# Designing a minibinder against an OsmC/Ohr family protein

The target was an OsmC/Ohr family protein from Corallococcus.

Target sequence: MSQQPATGVVMSLVSAPQLKTQVTHGPSGATLPTEAPKDNGGTGGSFSPTDLVATALASCVVTTMHLVAGKEGFTLGEVRATVEKRMTPPPRKIGELVLSILMPSGLVPEQRALLEKIAHECPVARSLHPDVKVTASFGYPD

Starting binder sequence: GSESSEEMFREMKRAFREKIEEARKNGEKSFTMTFRLPRKDSERFFELFVRAFREAVREVDNQ

Backbone model:
Amino acid sequence: MSQQPATGVVMSLVSAPQLKTQVTHGPSGATLPTEAPKDNGGTGGSFSPTDLVATALASCVVTTMHLVAGKEGFTLGEVRATVEKRMTPPPRKIGELVLSILMPSGLVPEQRALLEKIAHECPVARSLHPDVKVTASFGYPD
Amino acid sequence: GSESSEEMFREMKRAFREKIEEARKNGEKSFTMTFRLPRKDSERFFELFVRAFREAVREVDNQ
Repeated sequence: MSQQPATGVVMSLVSAPQLKTQVTHGPSGATLPTEAPKDNGGTGGSFSPTDLVATALASCVVTTMHLVAGKEGFTLGEVRATVEKRMTPPPRKIGELVLSILMPSGLVPEQRALLEKIAHECPVARSLHPDVKVTASFGYPD
Repeated sequence: GSESSEEMFREMKRAFREKIEEARKNGEKSFTMTFRLPRKDSERFFELFVRAFREAVREVDNQ
């Protein structure tokens, strides 16, 4: 009888030709393809693994902002963001993630300060290697 | 017009460069900056803002 319950979320993965993979999110069955980038031998037709790291940071920041707003009793409106992944010279790794975030109108200074910390304190940000630079900007409509 | 957008782009980038240079002098790898955007057409100005910020970071980090 199994006496150790599963404690994590399992993703399964199958490799495919041309440096591609297909990933399945165990609980939902949702799928996600990856490819190597063109500058590292791939086709460049979709997300590379390091593109997923950049995407995870941006998504985590925005998702955590909505969660924190809810906990603090206010509704955060639509947030739009870009993230640019910048790689180092060899050995190849992410050197910097450059976030640009368009915030909804109507946020007061206390809410702005609260939410801006998330760029560096959300779970993904806390999980990045400390050598990764995270450079963020927040734009506030009037 | 395109002239207005180009001037705004240059002004944004100059302001970003100054703030990034200050942060890097202090050895900061991670920092946040905030800016006000024009209320009208904020999405269009966000696109200029994004370009200016990305270029400013790249230029300062490549010095």

All structures and outcomes described here were computed rather than measured, and remain unverified predictions.

## Helix 2 and the paired strand

Trial 1 applied L48I+F53T to the starting binder, the first reference. The pair made the predicted interaction with the target stronger. Both positions lay in binder helix 2, where residue 48 had no lasting target contact before or after. F53 had rested against target V98, T135, A136 and S137, whereas the smaller T53 touched S137 and hydrogen-bonded to it. Binder M33 also gained contact with S137. A small polar group may have suited this serine better than a ring, although neither swap was tested alone. This design became the reference.

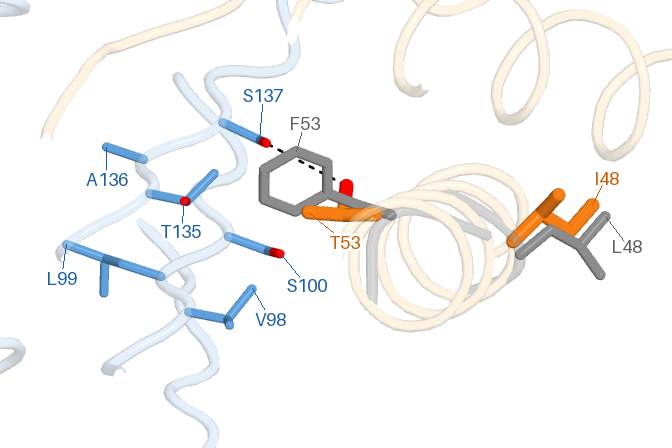
L48I+F53T near target V98, T135 and S137, with old side chains gray, new ones orange and target residues blue. Dashes in these pictures mark polar contacts in a single prediction; only those that persist from model to model count as bonds in the text.

In trial 2, with S30I applied, binding was presumably reduced. S30, in binder strand 1, had touched target V134 and hydrogen-bonded to its backbone. Isoleucine lay against target H120 and V134 but had no hydroxyl for that bond. The neighboring binder F31 also lost its backbone hydrogen bond to H120, suggesting that the added bulk disturbed the strand.

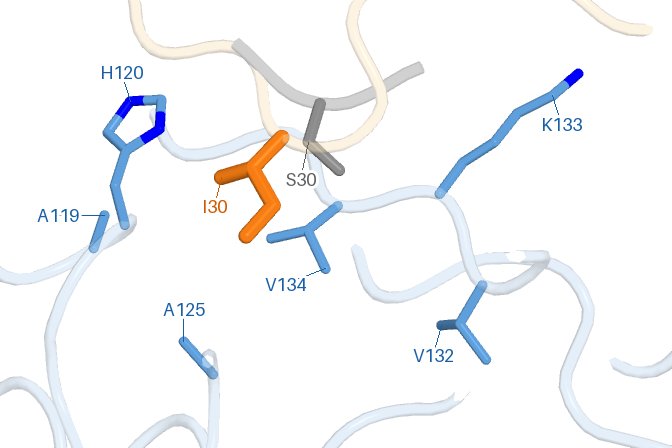
S30I beside target H120 and V134.

Trial 3 introduced T34S, which left the predicted affinity about unchanged. T34, further along binder strand 1, had leaned on target Y140, and serine touched both Y140 and F138. The threonine methyl group seemed dispensable, and the reference stayed as it was.

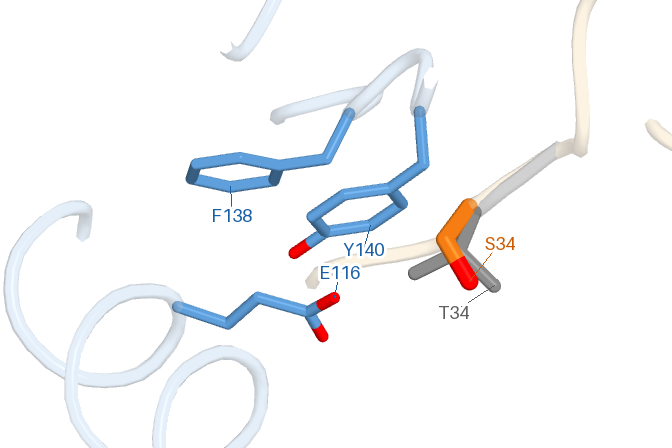
T34S with target E116, F138 and Y140.

For V57N, in trial 4, the model indicated impaired binding. V57 in binder helix 2 had contacted target V98 and T135, but asparagine kept only V98, and binder T53 lost its hydrogen bond to target S137. A polar amide was probably a poor substitute for valine's nonpolar surface, despite new salt bridges to target E84 and R86.

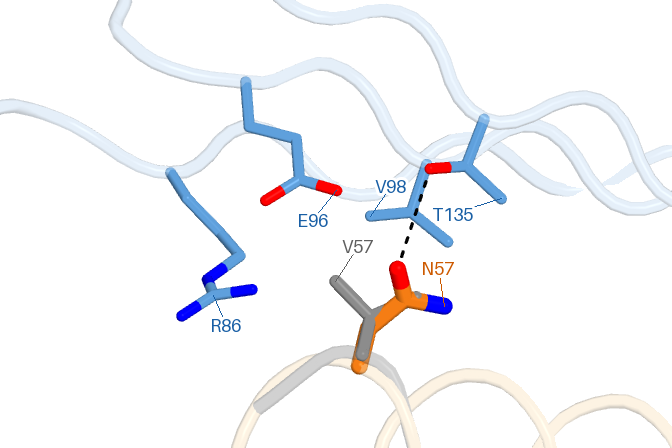
V57N among target R86, E96, V98 and T135.

In trial 5, K29S yielded a binder predicted to be roughly equivalent to the reference. K29, in the loop before binder strand 1, had formed a salt bridge with target D131 and lain against K133. Serine only grazed this region, so the lysine's contacts apparently added little, as is common for charge pairs exposed to water. The swap was not kept.

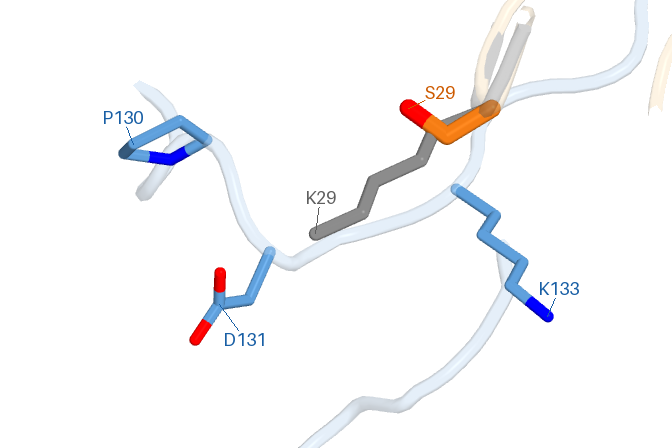
K29S near target P130, D131 and K133.

With T34G, in trial 6, the binder likely ranked alongside the reference. Glycine gave up the threonine's packing against target Y140 and scarcely reached the target. Binder strand 1 paired with the target through backbone hydrogen bonds from residues 31, 33, 35 and 37, which may explain why this side chain mattered little. T34 was retained.

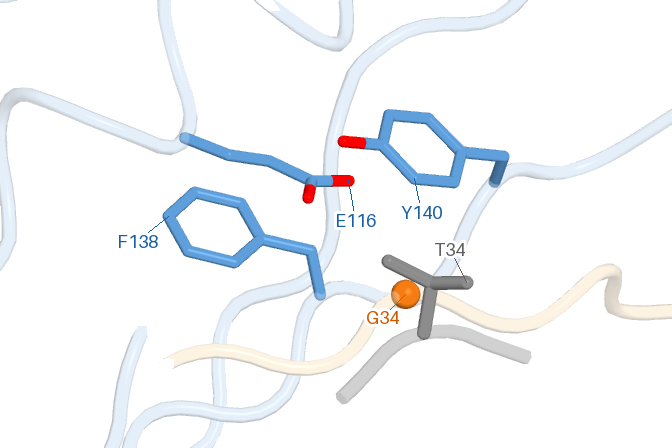
T34G opposite target E116, F138 and Y140.

## The helices facing the target's sheet

In trial 7, F49A+R58H made the predicted interaction far weaker than that of the reference. Within binder helix 2, F49 had covered target S100, S137, F138 and G139, while R58 had only brushed target R86. The variant could not be placed reliably on the target, so its contacts were unknown. Loss of the ring was a plausible cause, but this trial did not separate the swaps.

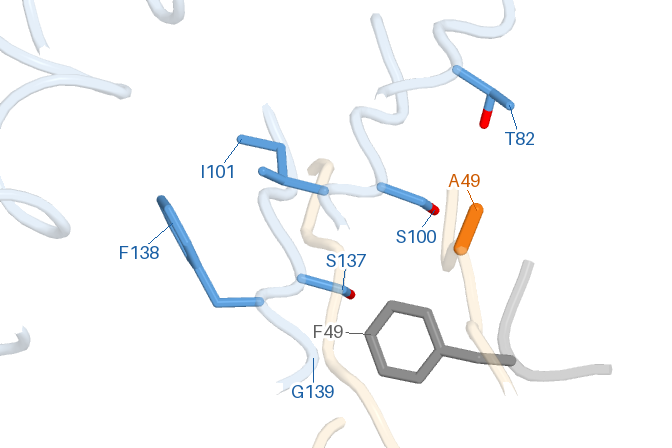
F49A, overlaid on the reference's pose, near target S100, S137 and G139.

With F49Y applied in trial 8, binding was presumably reduced. Tyrosine lost the packing that phenylalanine had made and merely skimmed target G139. The two differ by a single hydroxyl, so the site may have lacked room for that group or a partner to replace the water around it.

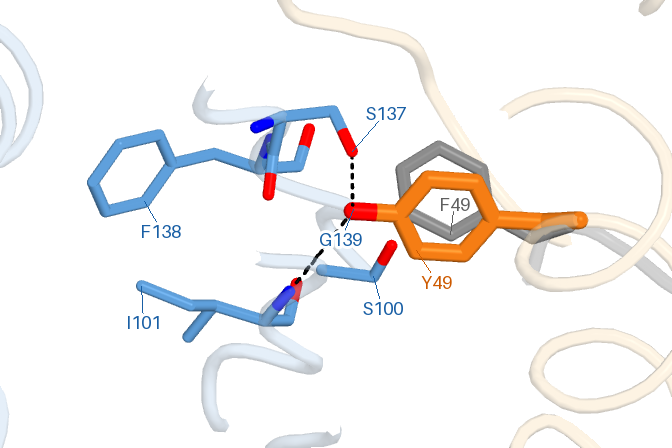
F49Y beside target S100, S137, F138 and G139.

Trial 9 introduced R24Q+F46V, which greatly decreased the predicted affinity. R24 in binder helix 1 had formed a salt bridge with target E96, which neutral glutamine could not keep. F46 in helix 2 had spanned target R80, S100, I101 and L102, whereas valine reached only L102. A charge pair and a broad packing surface disappeared together, so the cost could not be assigned to either.

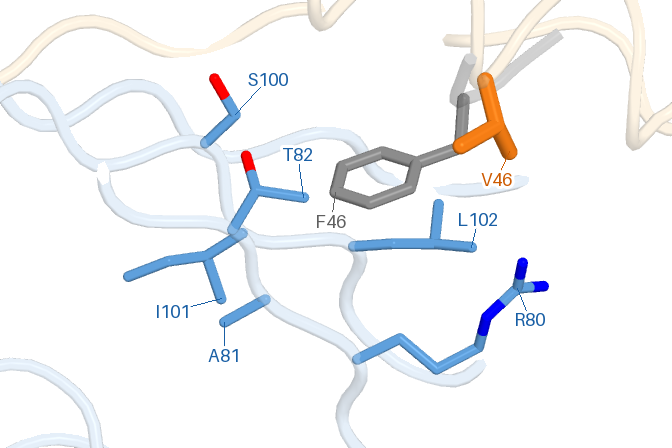
F46V with target R80, S100, I101 and L102.

For R24E+F49Y, in trial 10, the model indicated severely impaired binding and gave no dependable bound structure. Glutamate replaced the binder arginine that had paired with target E96, while tyrosine again replaced the ring over target S100 and G139. Because F49Y alone had been less damaging, the charge reversal probably added to the harm, perhaps by repelling E96.

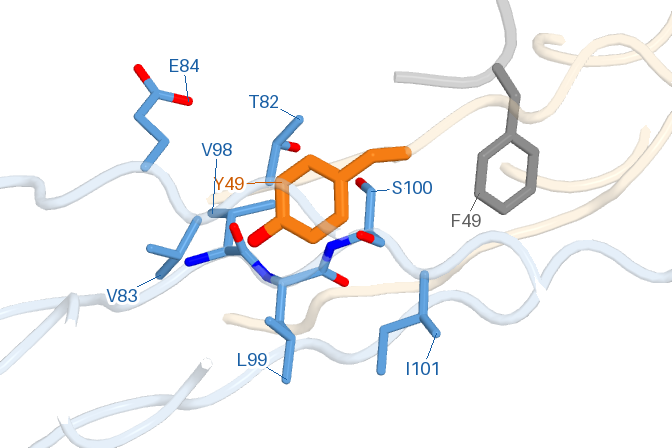
F49Y, overlaid on the reference's pose, near target T82, V98 and S100.

## The ends of the strand and the adjoining helix

In trial 11, S30Y yielded a binder predicted to be looser. Tyrosine traded serine's hydrogen bond to the backbone of target V134 for one to that of A119, and touched target A119, H120, A125 and V134. Yet, as with isoleucine, binder F31 lost its backbone hydrogen bond to H120. Both larger residues seemed to gain contacts at the expense of the strand's fit.

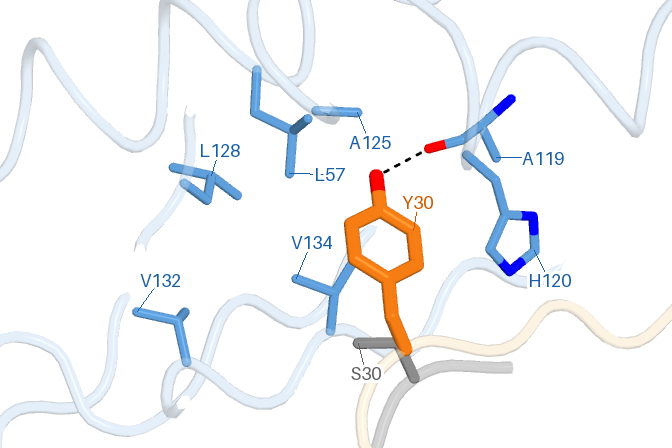
S30Y among target A119, H120, A125 and V134.

With R39A, in trial 12, the binder likely ranked level with the reference. In the loop after binder strand 1, arginine and alanine both rested against target D142. The long, charged side chain appeared unnecessary for that contact, and the swap was not carried forward.

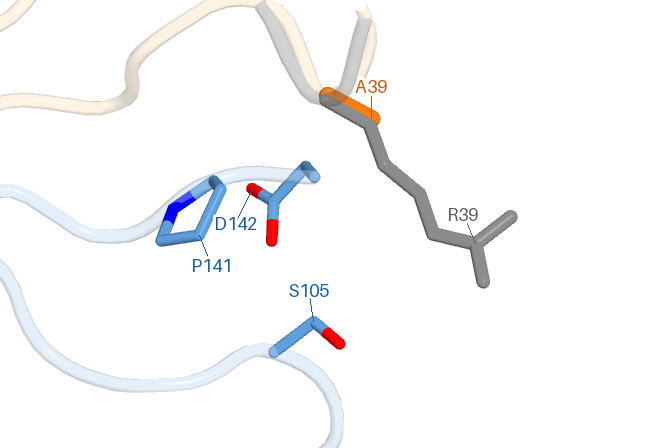
R39A near target S105, P141 and D142.

In trial 13, F49E made the modelled interaction far weaker. No trustworthy placement emerged from which to read new contacts. The swap removed the binder's ring from target S100, S137, F138 and G139, and burying a carboxylate in its place would probably have been costly.

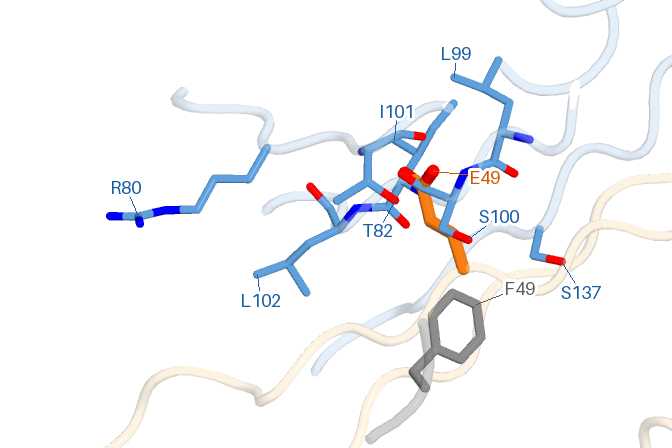
F49E, overlaid on the reference's pose, near target T82, S100 and S137.

With F31V applied in trial 14, binding was presumably enhanced. In binder strand 1, valine kept the same contacts as phenylalanine: backbone hydrogen bonds to target H120, V134 and A136, and packing against T135. Nearby, binder I20 gained contact with target T135 and binder R24 with target K133, while binder K29 lost its salt bridge and S30 its contacts with target V134. Valine favors strand geometry, and its smaller size may have let helix 1 settle closer, though the contacts did not clearly explain the gain. This design became the reference.

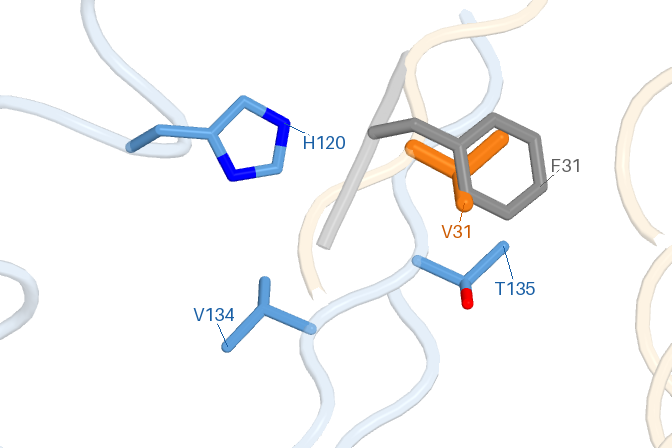
F31V beside target H120, V134 and T135.

Trial 15 introduced K29S+S42P, which sharply decreased the expected affinity. Binder residue 29 lost contact with target D131 but kept its backbone pairing with target V134. S42 in binder helix 2 had sat against target P141, which proline hardly reached, and binder V31 lost its hydrogen bond to target H120. Proline lacks a backbone amide hydrogen and might have distorted the helix. K29S had been tolerated alone, but in the previous reference, so the cause remained uncertain.

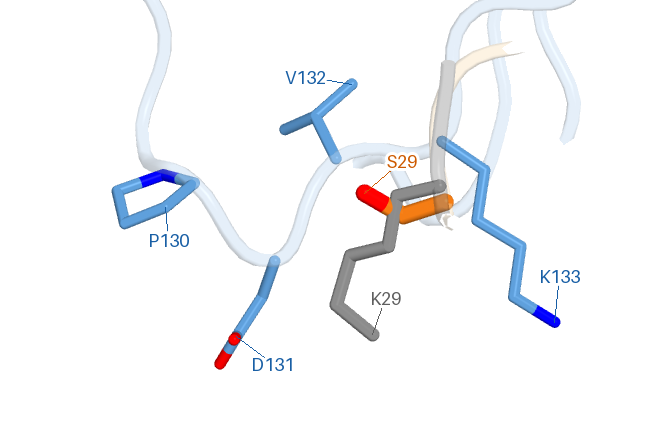
K29S with target P130, D131, V132 and K133.

For F49Q, in trial 16, the model indicated greatly impaired binding, with no reliable bound arrangement. Glutamine resembles glutamate but is neutral, so charge alone could not explain the sensitivity of this binder position. Every replacement tried was consistent with a need for a closely fitting nonpolar ring over target S100 and S137 to G139.

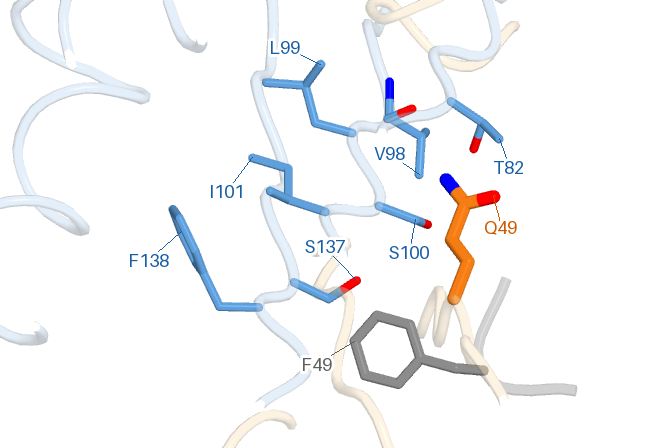
F49Q, overlaid on the reference's pose, near target S100, S137 and F138.

## The whole interface

The best design came from trial 14 and carried F31V+L48I+F53T. It was predicted to bind far better than the starting design, and its interface was modelled with confidence.

Final binder sequence: GSESSEEMFREMKRAFREKIEEARKNGEKSVTMTFRLPRKDSERFFEIFVRATREAVREVDNQ

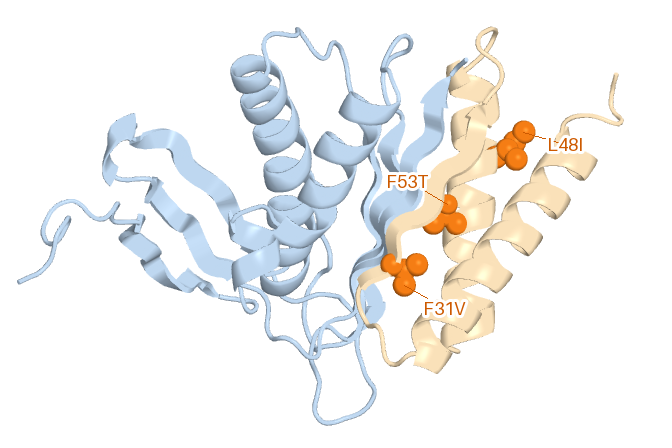
The final complex, with the target pale blue, the binder pale orange and side chains that differ from the start as orange spheres.

The predictions favored a binder strand whose backbone, at residues 31, 33, 35 and 37, paired with target V134 to D142. Valine was preferred to phenylalanine at binder position 31, and small serine to bulkier residues at 30. Binder positions 29, 34 and 39 each tolerated a smaller side chain in single swaps.

On binder helix 2, the predictions favored phenylalanine at 49 and nonpolar valine at 57. Paired swaps gave less direct support for a small hydrogen-bonding residue at 53 facing target S137, a broad aromatic at 46, and a positive charge at 24 in helix 1 facing target E96. They argued against polar replacements at binder positions 49 and 57 and bulk at 30, and more tentatively against shrinking 46 or 49, an acid at 24, or proline at 42.